Engineer: Which surface of Asp f 15, the Aspergillus allergen, does this 77-residue minibinder cover?

Target: MKSFASALAVLSVFYSSALASPVEATTEAAEAAEAVSVSVSYDTVFDTGSQSIDTVSCSNLNYATFADIPGFPNIGGAPTVSGWGSPNCGKCYQLTYGSTSIYVTAIDAAPGGFNIAEAAMNSLTNNQAVALGRVTATYTEVDSSFCV

Starting binder: DEKEIEKIIKDILEGKFKKISLTKEIVQKIFKVIKEYLESEGKYEQYEKAEELYEKFKNLKFIPLSLRQELKYILGI

Backbone model:
């Protein structure tokens, strides 16, 4: 029973070591990228794995259904996609709302802002997609390896 | 013709996701119906937002899935 000092020491030591954490290095790299303010809404169509790629602007991508898209269900329409066959089709975007970031694959035109799966919006908003409906977030393009 | 546009708007809002080829004329008529409704309701701020949305959507060749949520937002539904 007198060994509970070990549990207190473990908490203190681990949090003290966090001062030199990898997060600082990663954060510095991410801060070099300029974030752009954007509207984010959701639609459950993007949660539907059986939905045909032919229903979206990026139907030129070599996928049959939404379930085949890297990062599904973190997919949606992006304001960077200008229309059918845009060069921005399939690009990966980091969306940030408050302290939370997610990665979304762009598959459709969305000139009014990102329109993403409900599951993705819940990940972005701590399960408040339905309650919030629409938020203002920031985005930046990132390497496609983040959308997997 | 205006009845046909109203049906297209209803289909979009209900999430009937079918590939509809847009022409500039069809897009203009969709937004004309929306703006006339908003004006008749005295919703001037939403009317201005509908004009901004039209400028963003007017050159699209196919209705993107995002139009549903943008229309719902403007209409307050």
């Amino acid at each position: 029973m007198k060994s509970f000092a070990s549990a207190l020491a473990v908490l203190s030591v681990f949090y003290s070591s966090a001062l030199a954490s990898p997060v600082e290095a990663t954060t510095e790299a991410a801060e070099a990228a300029e974030a752009v303010s954007v509207s984010v809404s959701y639609d459950t169509v993007f949660d539907t794995g059986s939905q045909s790629i032919d229903t979206v602007s990026c139907s030129n991508l070599n996928y049959a259904t939404f379930a085949d898209i890297p990062g599904f269900p973190n997919i949606g329409g992006a304001p960077t996609v200008s229309g059918w066959g845009s060069p921005n089709c399939g690009k990966c975007y980091q969306l940030t709302y408050g302290s939370t970031s997610i990665y979304v694959t762009a598959i459709d035109a969305a000139p009014g802002g990102f329109n993403i799966a409900e599951a993705a919006m819940n990940s972005l908003t701590n399960n408040q997609a339905v309650a919030l409906g629409r938020v203002t977030a920031t985005y930046t393009e990132v390497d496609s390896s983040f959308c997997v | 013709d205006e009845k046909e546009i109203e049906k297209i708007i209803k289909d979009i809002l209900e999430g009937k996701f079918k590939k509809i080829s847009l022409t500039k004329e069809i897009v203009q008529k969709i937004f004309k119906v929306i703006k006339e409704y908003l004006e008749s309701e005295g919703k001037y701020e939403q009317y201005e937002k509908a004009e901004e949305l039209y400028e963003k959507f007017k050159n699209l060749k196919f209705i993107p899935l995002s139009l549903r949520q943008e229309l719902k937002y403007i209409l307050g539904i």

Analyst: It covers a hydrophobic patch around target V45, F46 and V56, along with W84, the loop from D108 to G112, and the charged D43 and R134. The structures and changes in binding described here are all predicted, not measured.

Engineer: If F62L/E70Q were the only difference from the starting binder, would predicted binding remain the same?

Analyst: Binder F62 rests against target W84, while binder E70 touches target G112 and forms a salt bridge with R134. Predicted binding falls sharply, and no reliable pose emerges. Losing the ring, the charge or both could be responsible.

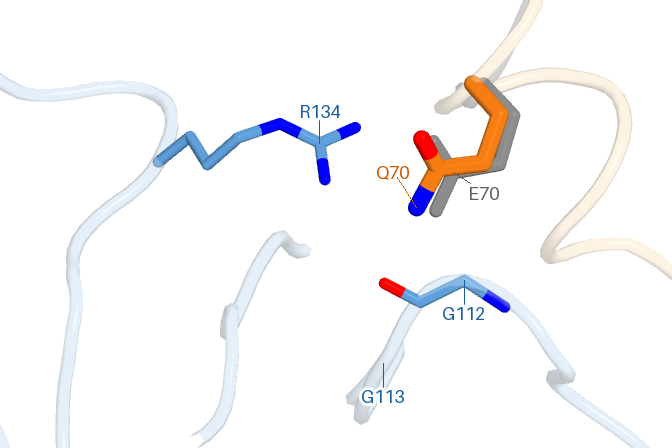
E70Q overlaid on the earlier pose, with the old side chain gray, the new one orange and target G112, G113 and R134 blue. These views use one predicted model apiece and draw its polar contacts as dashes; the text follows the consensus of the predictions, so the two can differ.

Engineer: Is the F17D/E70R mutant predicted to be worse at binding than the start?

Analyst: Binder F17 has no stable target contact, and E70 pairs with target R134. Yes, it is predicted to be far worse, with no dependable placement. An arginine facing R134 would plausibly be repelled.

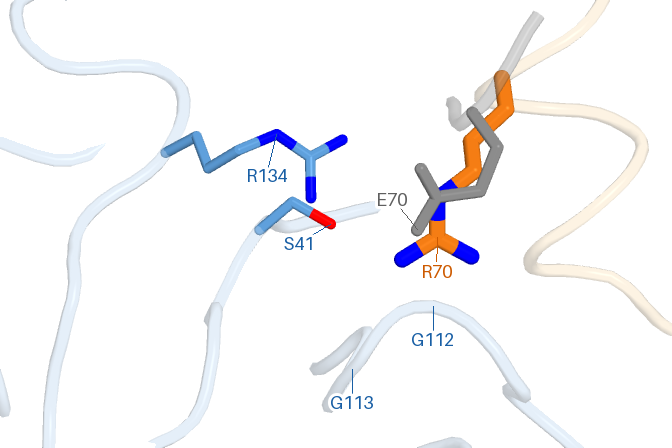
E70R with target S41, G112, G113 and R134.

Engineer: How does P64V/L65Y/Q69R affect recognition?

Analyst: Binder P64 touches target A109, L65 sits on the target's hydrophobic patch, and Q69 meets target Y42, D43 and N115. Predicted recognition is essentially unchanged, so the start remains the current lead. The tyrosine adds target T55 and a hydrogen bond to Q51. However, the arginine loses the hydrogen bond to target D43 and approaches the like-charged R134, and some contacts with the target's P111 loop disappear. Gains and losses may cancel.

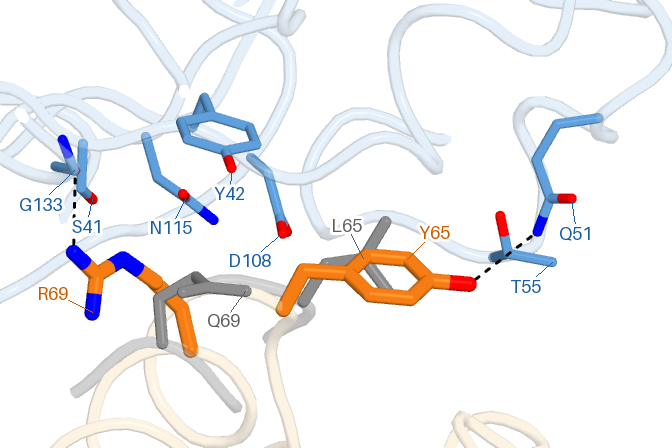
L65Y/Q69R with target S41, Q51, T55, D108, N115 and G133.

Engineer: Do the predictions make E6K/K19I worth synthesizing for tighter binding?

Analyst: Binder E6, in helix 1, has no lasting contact, and loop residue K19 only grazes target D54. Yes, it is likely worth it: predicted binding improves, making this the current lead. Neither new side chain holds the target, but binder I20 now lies against target T55, while binder S66 loses its hydrogen bond to target A109. The benefit may come indirectly from how the loop settles.

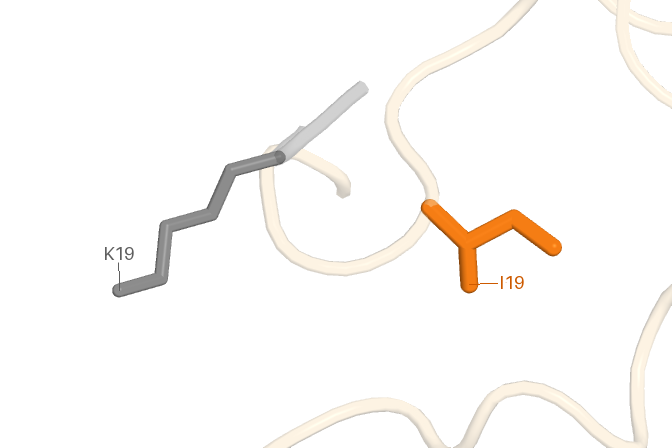
K19I with the old binder overlaid on the new pose and no target residue near enough to draw.

Engineer: Would adding K56Y/F62L/R68Y leave modelled binding the same?

Analyst: In this lead, binder K56 touches target P111, F62 spans target T55, V56, S57 and W84, and binder R68 forms a salt bridge with target D43. No, predicted binding drops steeply. With three contacts altered and no trustworthy pose, the cause cannot be isolated.

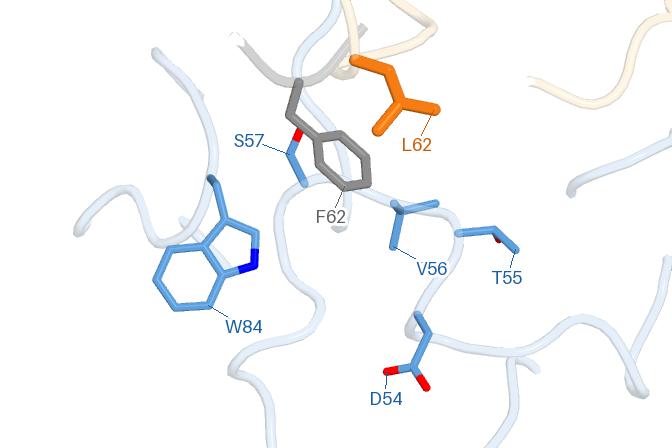
F62L overlaid on the earlier pose, with target T55, V56, S57 and W84.

Engineer: Is K56V/F62S/E70L predicted to bind worse than the current lead?

Analyst: The original residues engage target P111, the W84 surface and R134, respectively. Yes, it is computed to be far worse, and its placement is uncertain. Serine probably covers too little surface, and leucine cannot form a salt bridge.

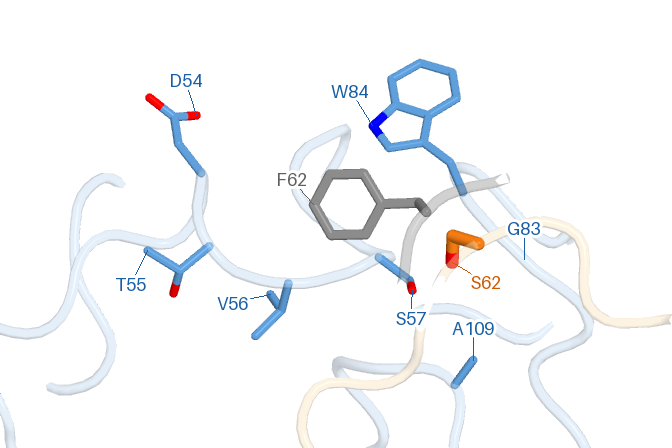
F62S on the earlier pose, beside target T55, V56, S57 and W84.

Engineer: Can you help me understand the effect of I20S/L60T/E70R on recognition?

Analyst: Binder loop residues I20 and L60 lean on target T55 and P111, and binder E70 pairs with target R134. Modelled recognition suffers badly, leaving no clear pose. Charge reversal is again a suspect, though two hydrophobic side chains also turn polar.

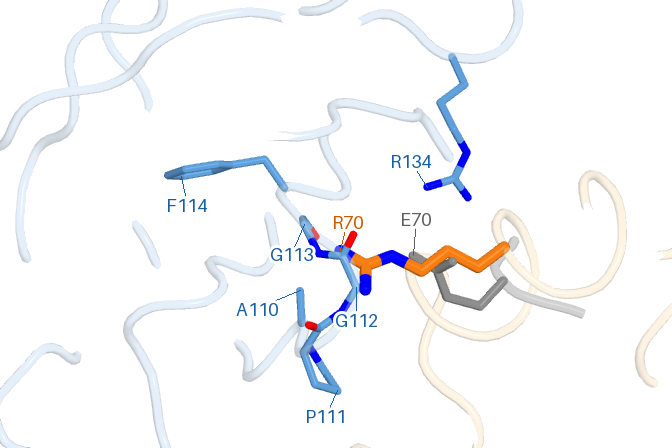
E70R on the earlier pose, near target P111, G112 and R134.

Engineer: Is F62H/Y73N worth making?

Analyst: Binder F62 spans the target's W84 surface, and binder Y73 lies against target R134. No, it is expected to bind far worse. Asparagine still reaches R134, and binder L60 gains target A109, but histidine keeps only W84, losing target T55, V56 and S57. A smaller, more polar ring seems a poor match here.

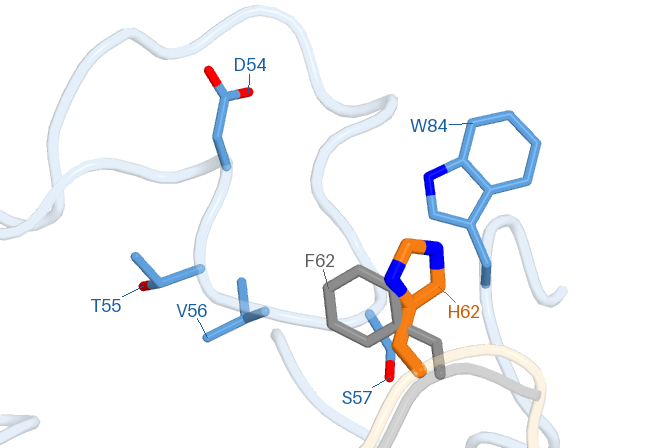
F62H with target D54, T55, V56, S57 and W84.

Engineer: With only K56Q/E70Y changed, would computed binding hold steady?

Analyst: Binder K56 contacts target P111, and binder E70 contacts target G112 and R134. No, predicted binding decreases greatly. There is no dependable pose to inspect, but removing the acid opposite R134 is a plausible cause.

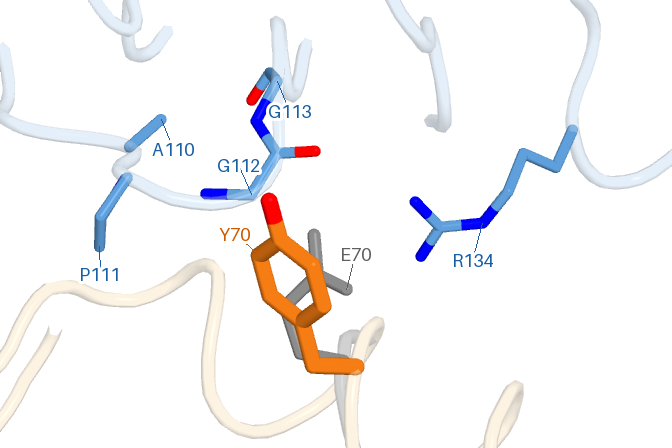
E70Y on the earlier pose, beside target P111, G112 and R134.

Engineer: Is F62I/Q69G expected to be a weaker binder than the current lead?

Analyst: Binder F62 covers target T55 through S57 and W84, while binder Q69 touches target Y42 and hydrogen-bonds to its backbone. Yes, it is predicted to be much weaker. Isoleucine retains only W84, and glycine makes just a backbone hydrogen bond to target R134. Hydrophobicity alone may not replace the ring's reach, and glycine may also loosen helix 4.

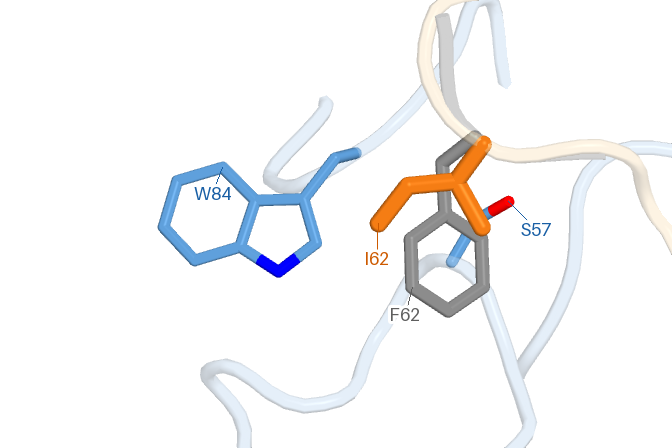
F62I with the old binder overlaid on the new pose, beside target S57 and W84.

Engineer: What does K56W/Q69R/E70H do to recognition?

Analyst: The outgoing residues meet target P111, Y42 and R134, respectively. Predicted recognition suffers severely, with no reliable placement. Adding arginine while removing an acid probably makes helix 4 less suited to the positive R134.

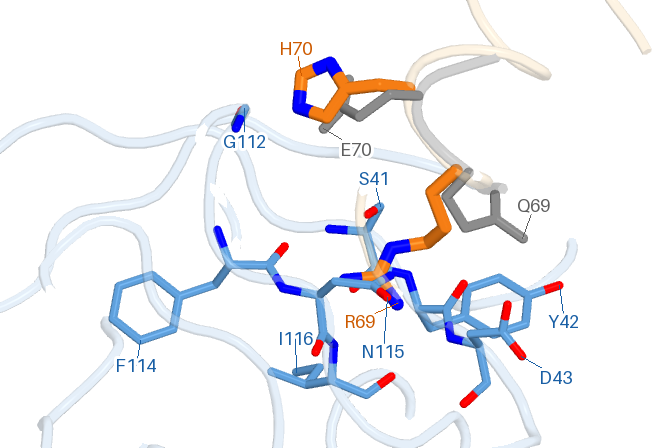
Q69R/E70H on the earlier pose, with target Y42, D43, G112 and N115.

Engineer: Would K56A/P64I/Y73W merit synthesis, going by its predicted binding?

Analyst: Those binder positions rest on target P111, A109 and R134, in that order. No, predicted binding is far worse, and the pose is unresolved. Proline may shape the loop entering helix 4, but the contacts offer no firm explanation.

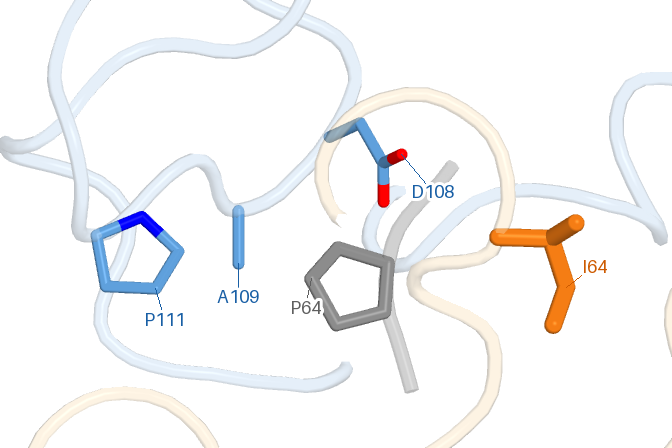
P64I on the earlier pose, near target D108, A109 and P111.

Engineer: Would predicted binding stay the same with F62L/P64K/R68Y?

Analyst: Binder F62 and P64 lie against the target's W84 surface and A109, and binder R68 pairs with target D43. No, computed binding falls a long way, without a credible pose. This shares F62L/R68Y with an earlier mutant that fares similarly, suggesting that the ring, the salt bridge or both matter.

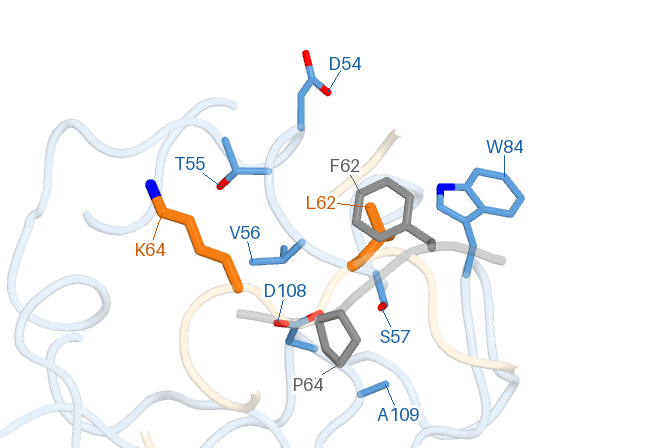
F62L/P64K on the earlier pose, with target T55, V56, W84, D108 and A109.

Engineer: Is I20N/F57W expected to be worse than the current lead?

Analyst: Binder I20 touches target T55, and binder F57, in helix 3, touches target P111. Yes, predicted binding is worse. Both contacts persist, so they do not explain the decline. Asparagine's polarity or tryptophan's bulk might fit less well.

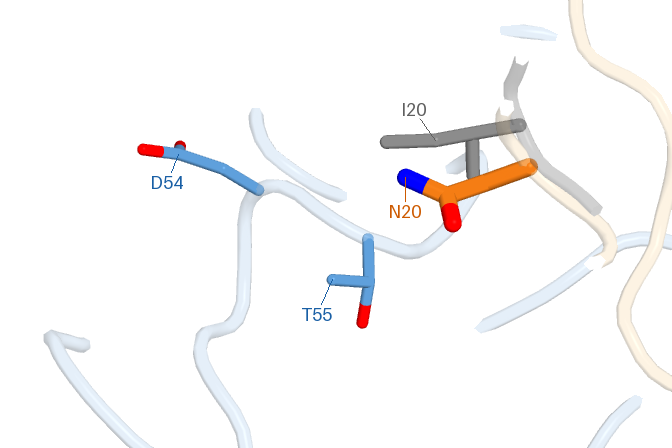
I20N with target D54 and T55.

Engineer: How would recognition respond to D11N/I19K/L65A?

Analyst: Binder D11 and I19 have no persistent contacts. Binder L65 covers target V45, F46 and V56, with a backbone hydrogen bond to D108. Modelled recognition suffers greatly. Alanine keeps that bond but reaches only F46, probably leaving the patch underfilled. With lysine back at 19, binder I20 also loses target T55 and binder S66 regains its bond to target A109, reversing the earlier shift.

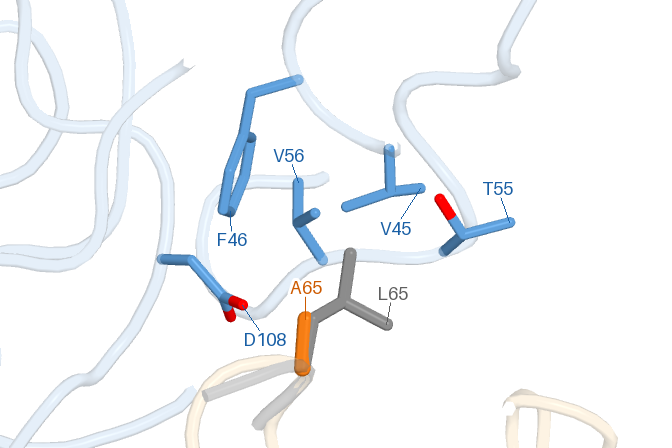
L65A with target V45, F46, T55, V56 and D108.

Engineer: Is K18E/L65Y worth synthesizing?

Analyst: Binder K18 is a loop residue without a stable contact, and L65 occupies that same hydrophobic patch. Yes, it likely is: predicted binding improves, and this becomes the current lead. Tyrosine preserves leucine's contacts, adds target T55 and hydrogen-bonds to Q51, while the glutamate finds no steady partner. A ring with a polar tip appears to suit the patch and its rim. P64V/Q69R may mask that benefit in the earlier mutant, though K18E could contribute here.

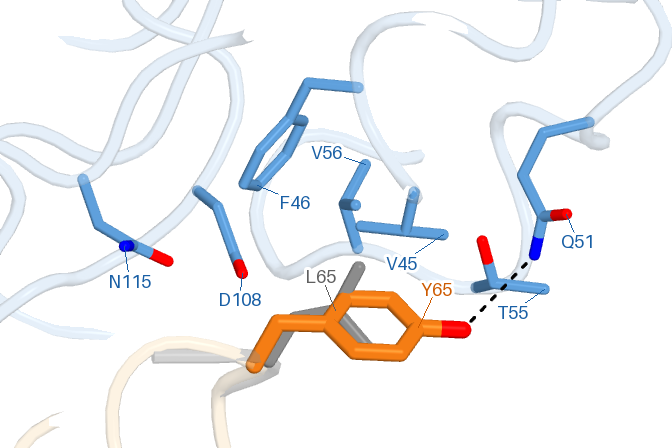
L65Y with target V45, F46, Q51, T55, V56 and D108.

Engineer: If L60V/Y65M/R68L were the only difference, would modelled binding be unchanged?

Analyst: Binder L60 touches target P111, Y65 covers the target's patch and Q51, and binder R68 pairs with target D43. No, predicted binding decreases sharply, with no trustworthy pose. Losing both the tyrosine's hydrogen bond and the salt bridge could account for it.

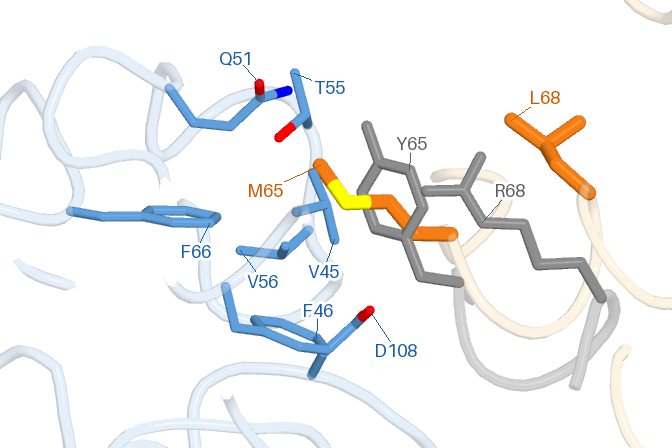
Y65M/R68L with target V45, F46, Q51, T55 and V56.

Engineer: Is A50V/F57Y/E70D predicted to bind worse than the current lead?

Analyst: Binder A50, in helix 3, has no regular contact, F57 meets target P111, and binder E70 meets target G112 and R134. No, it is predicted to bind better and becomes the current lead. Valine makes no steady contact, tyrosine stays on P111, and aspartate keeps the salt bridge while giving up G112. Binder Q69 now rests against target D43 and loses its bond to the Y42 backbone. Retaining the charge may be why this change at 70 is tolerated, but no single substitution can take credit for the gain.

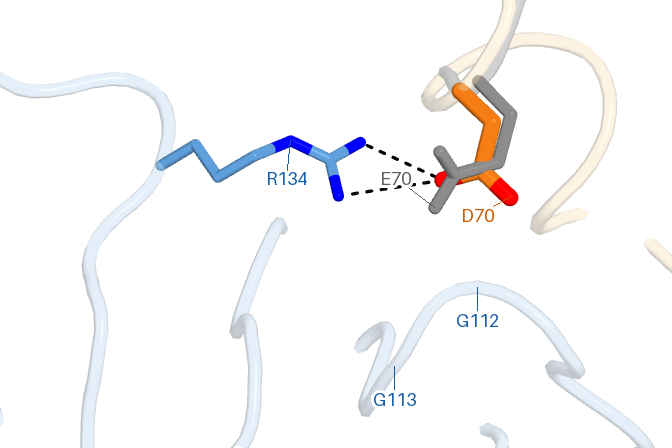
E70D with target G112, G113 and R134.

Engineer: Which design is best overall?

Analyst: The one carrying E6K/K18E/K19I/A50V/F57Y/L65Y/E70D, which is predicted to bind far better than the start, with a confidently modelled interface.

Final binder: DEKEIKKIIKDILEGKFEIISLTKEIVQKIFKVIKEYLESEGKYEQYEKVEELYEKYKNLKFIPYSLRQDLKYILGI

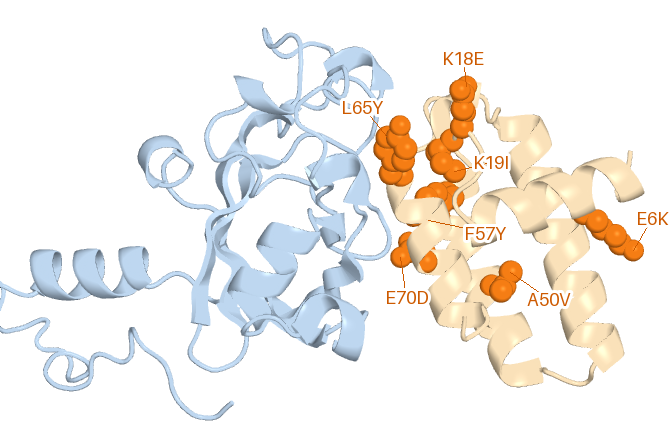
The final complex, with the target pale blue, the binder pale orange and side chains that differ from the start as orange spheres.

Engineer: What does this target want from a binder?

Analyst: The predictions favor two aromatic anchors: phenylalanine at binder position 62, across target T55, V56, S57 and W84, and tyrosine at 65, covering the hydrophobic patch and reaching target Q51. They also favor complementary charges on helix 4, with arginine at 68 facing target D43 and an acid at 70 facing target R134.

Around these, the preferred binder has isoleucine at 20 against target T55, proline at 64 against target A109, glutamine at 69 beside target Y42 and D43, and tyrosine at 73 against target R134. Binder K56, Y57 and L60 gather around target P111.

The predictions argue against smaller or more polar residues at 62, shrinking 65, and removing the charge at 68 or 70. Since every mutant combines substitutions, these preferences are inferences from recurring patterns.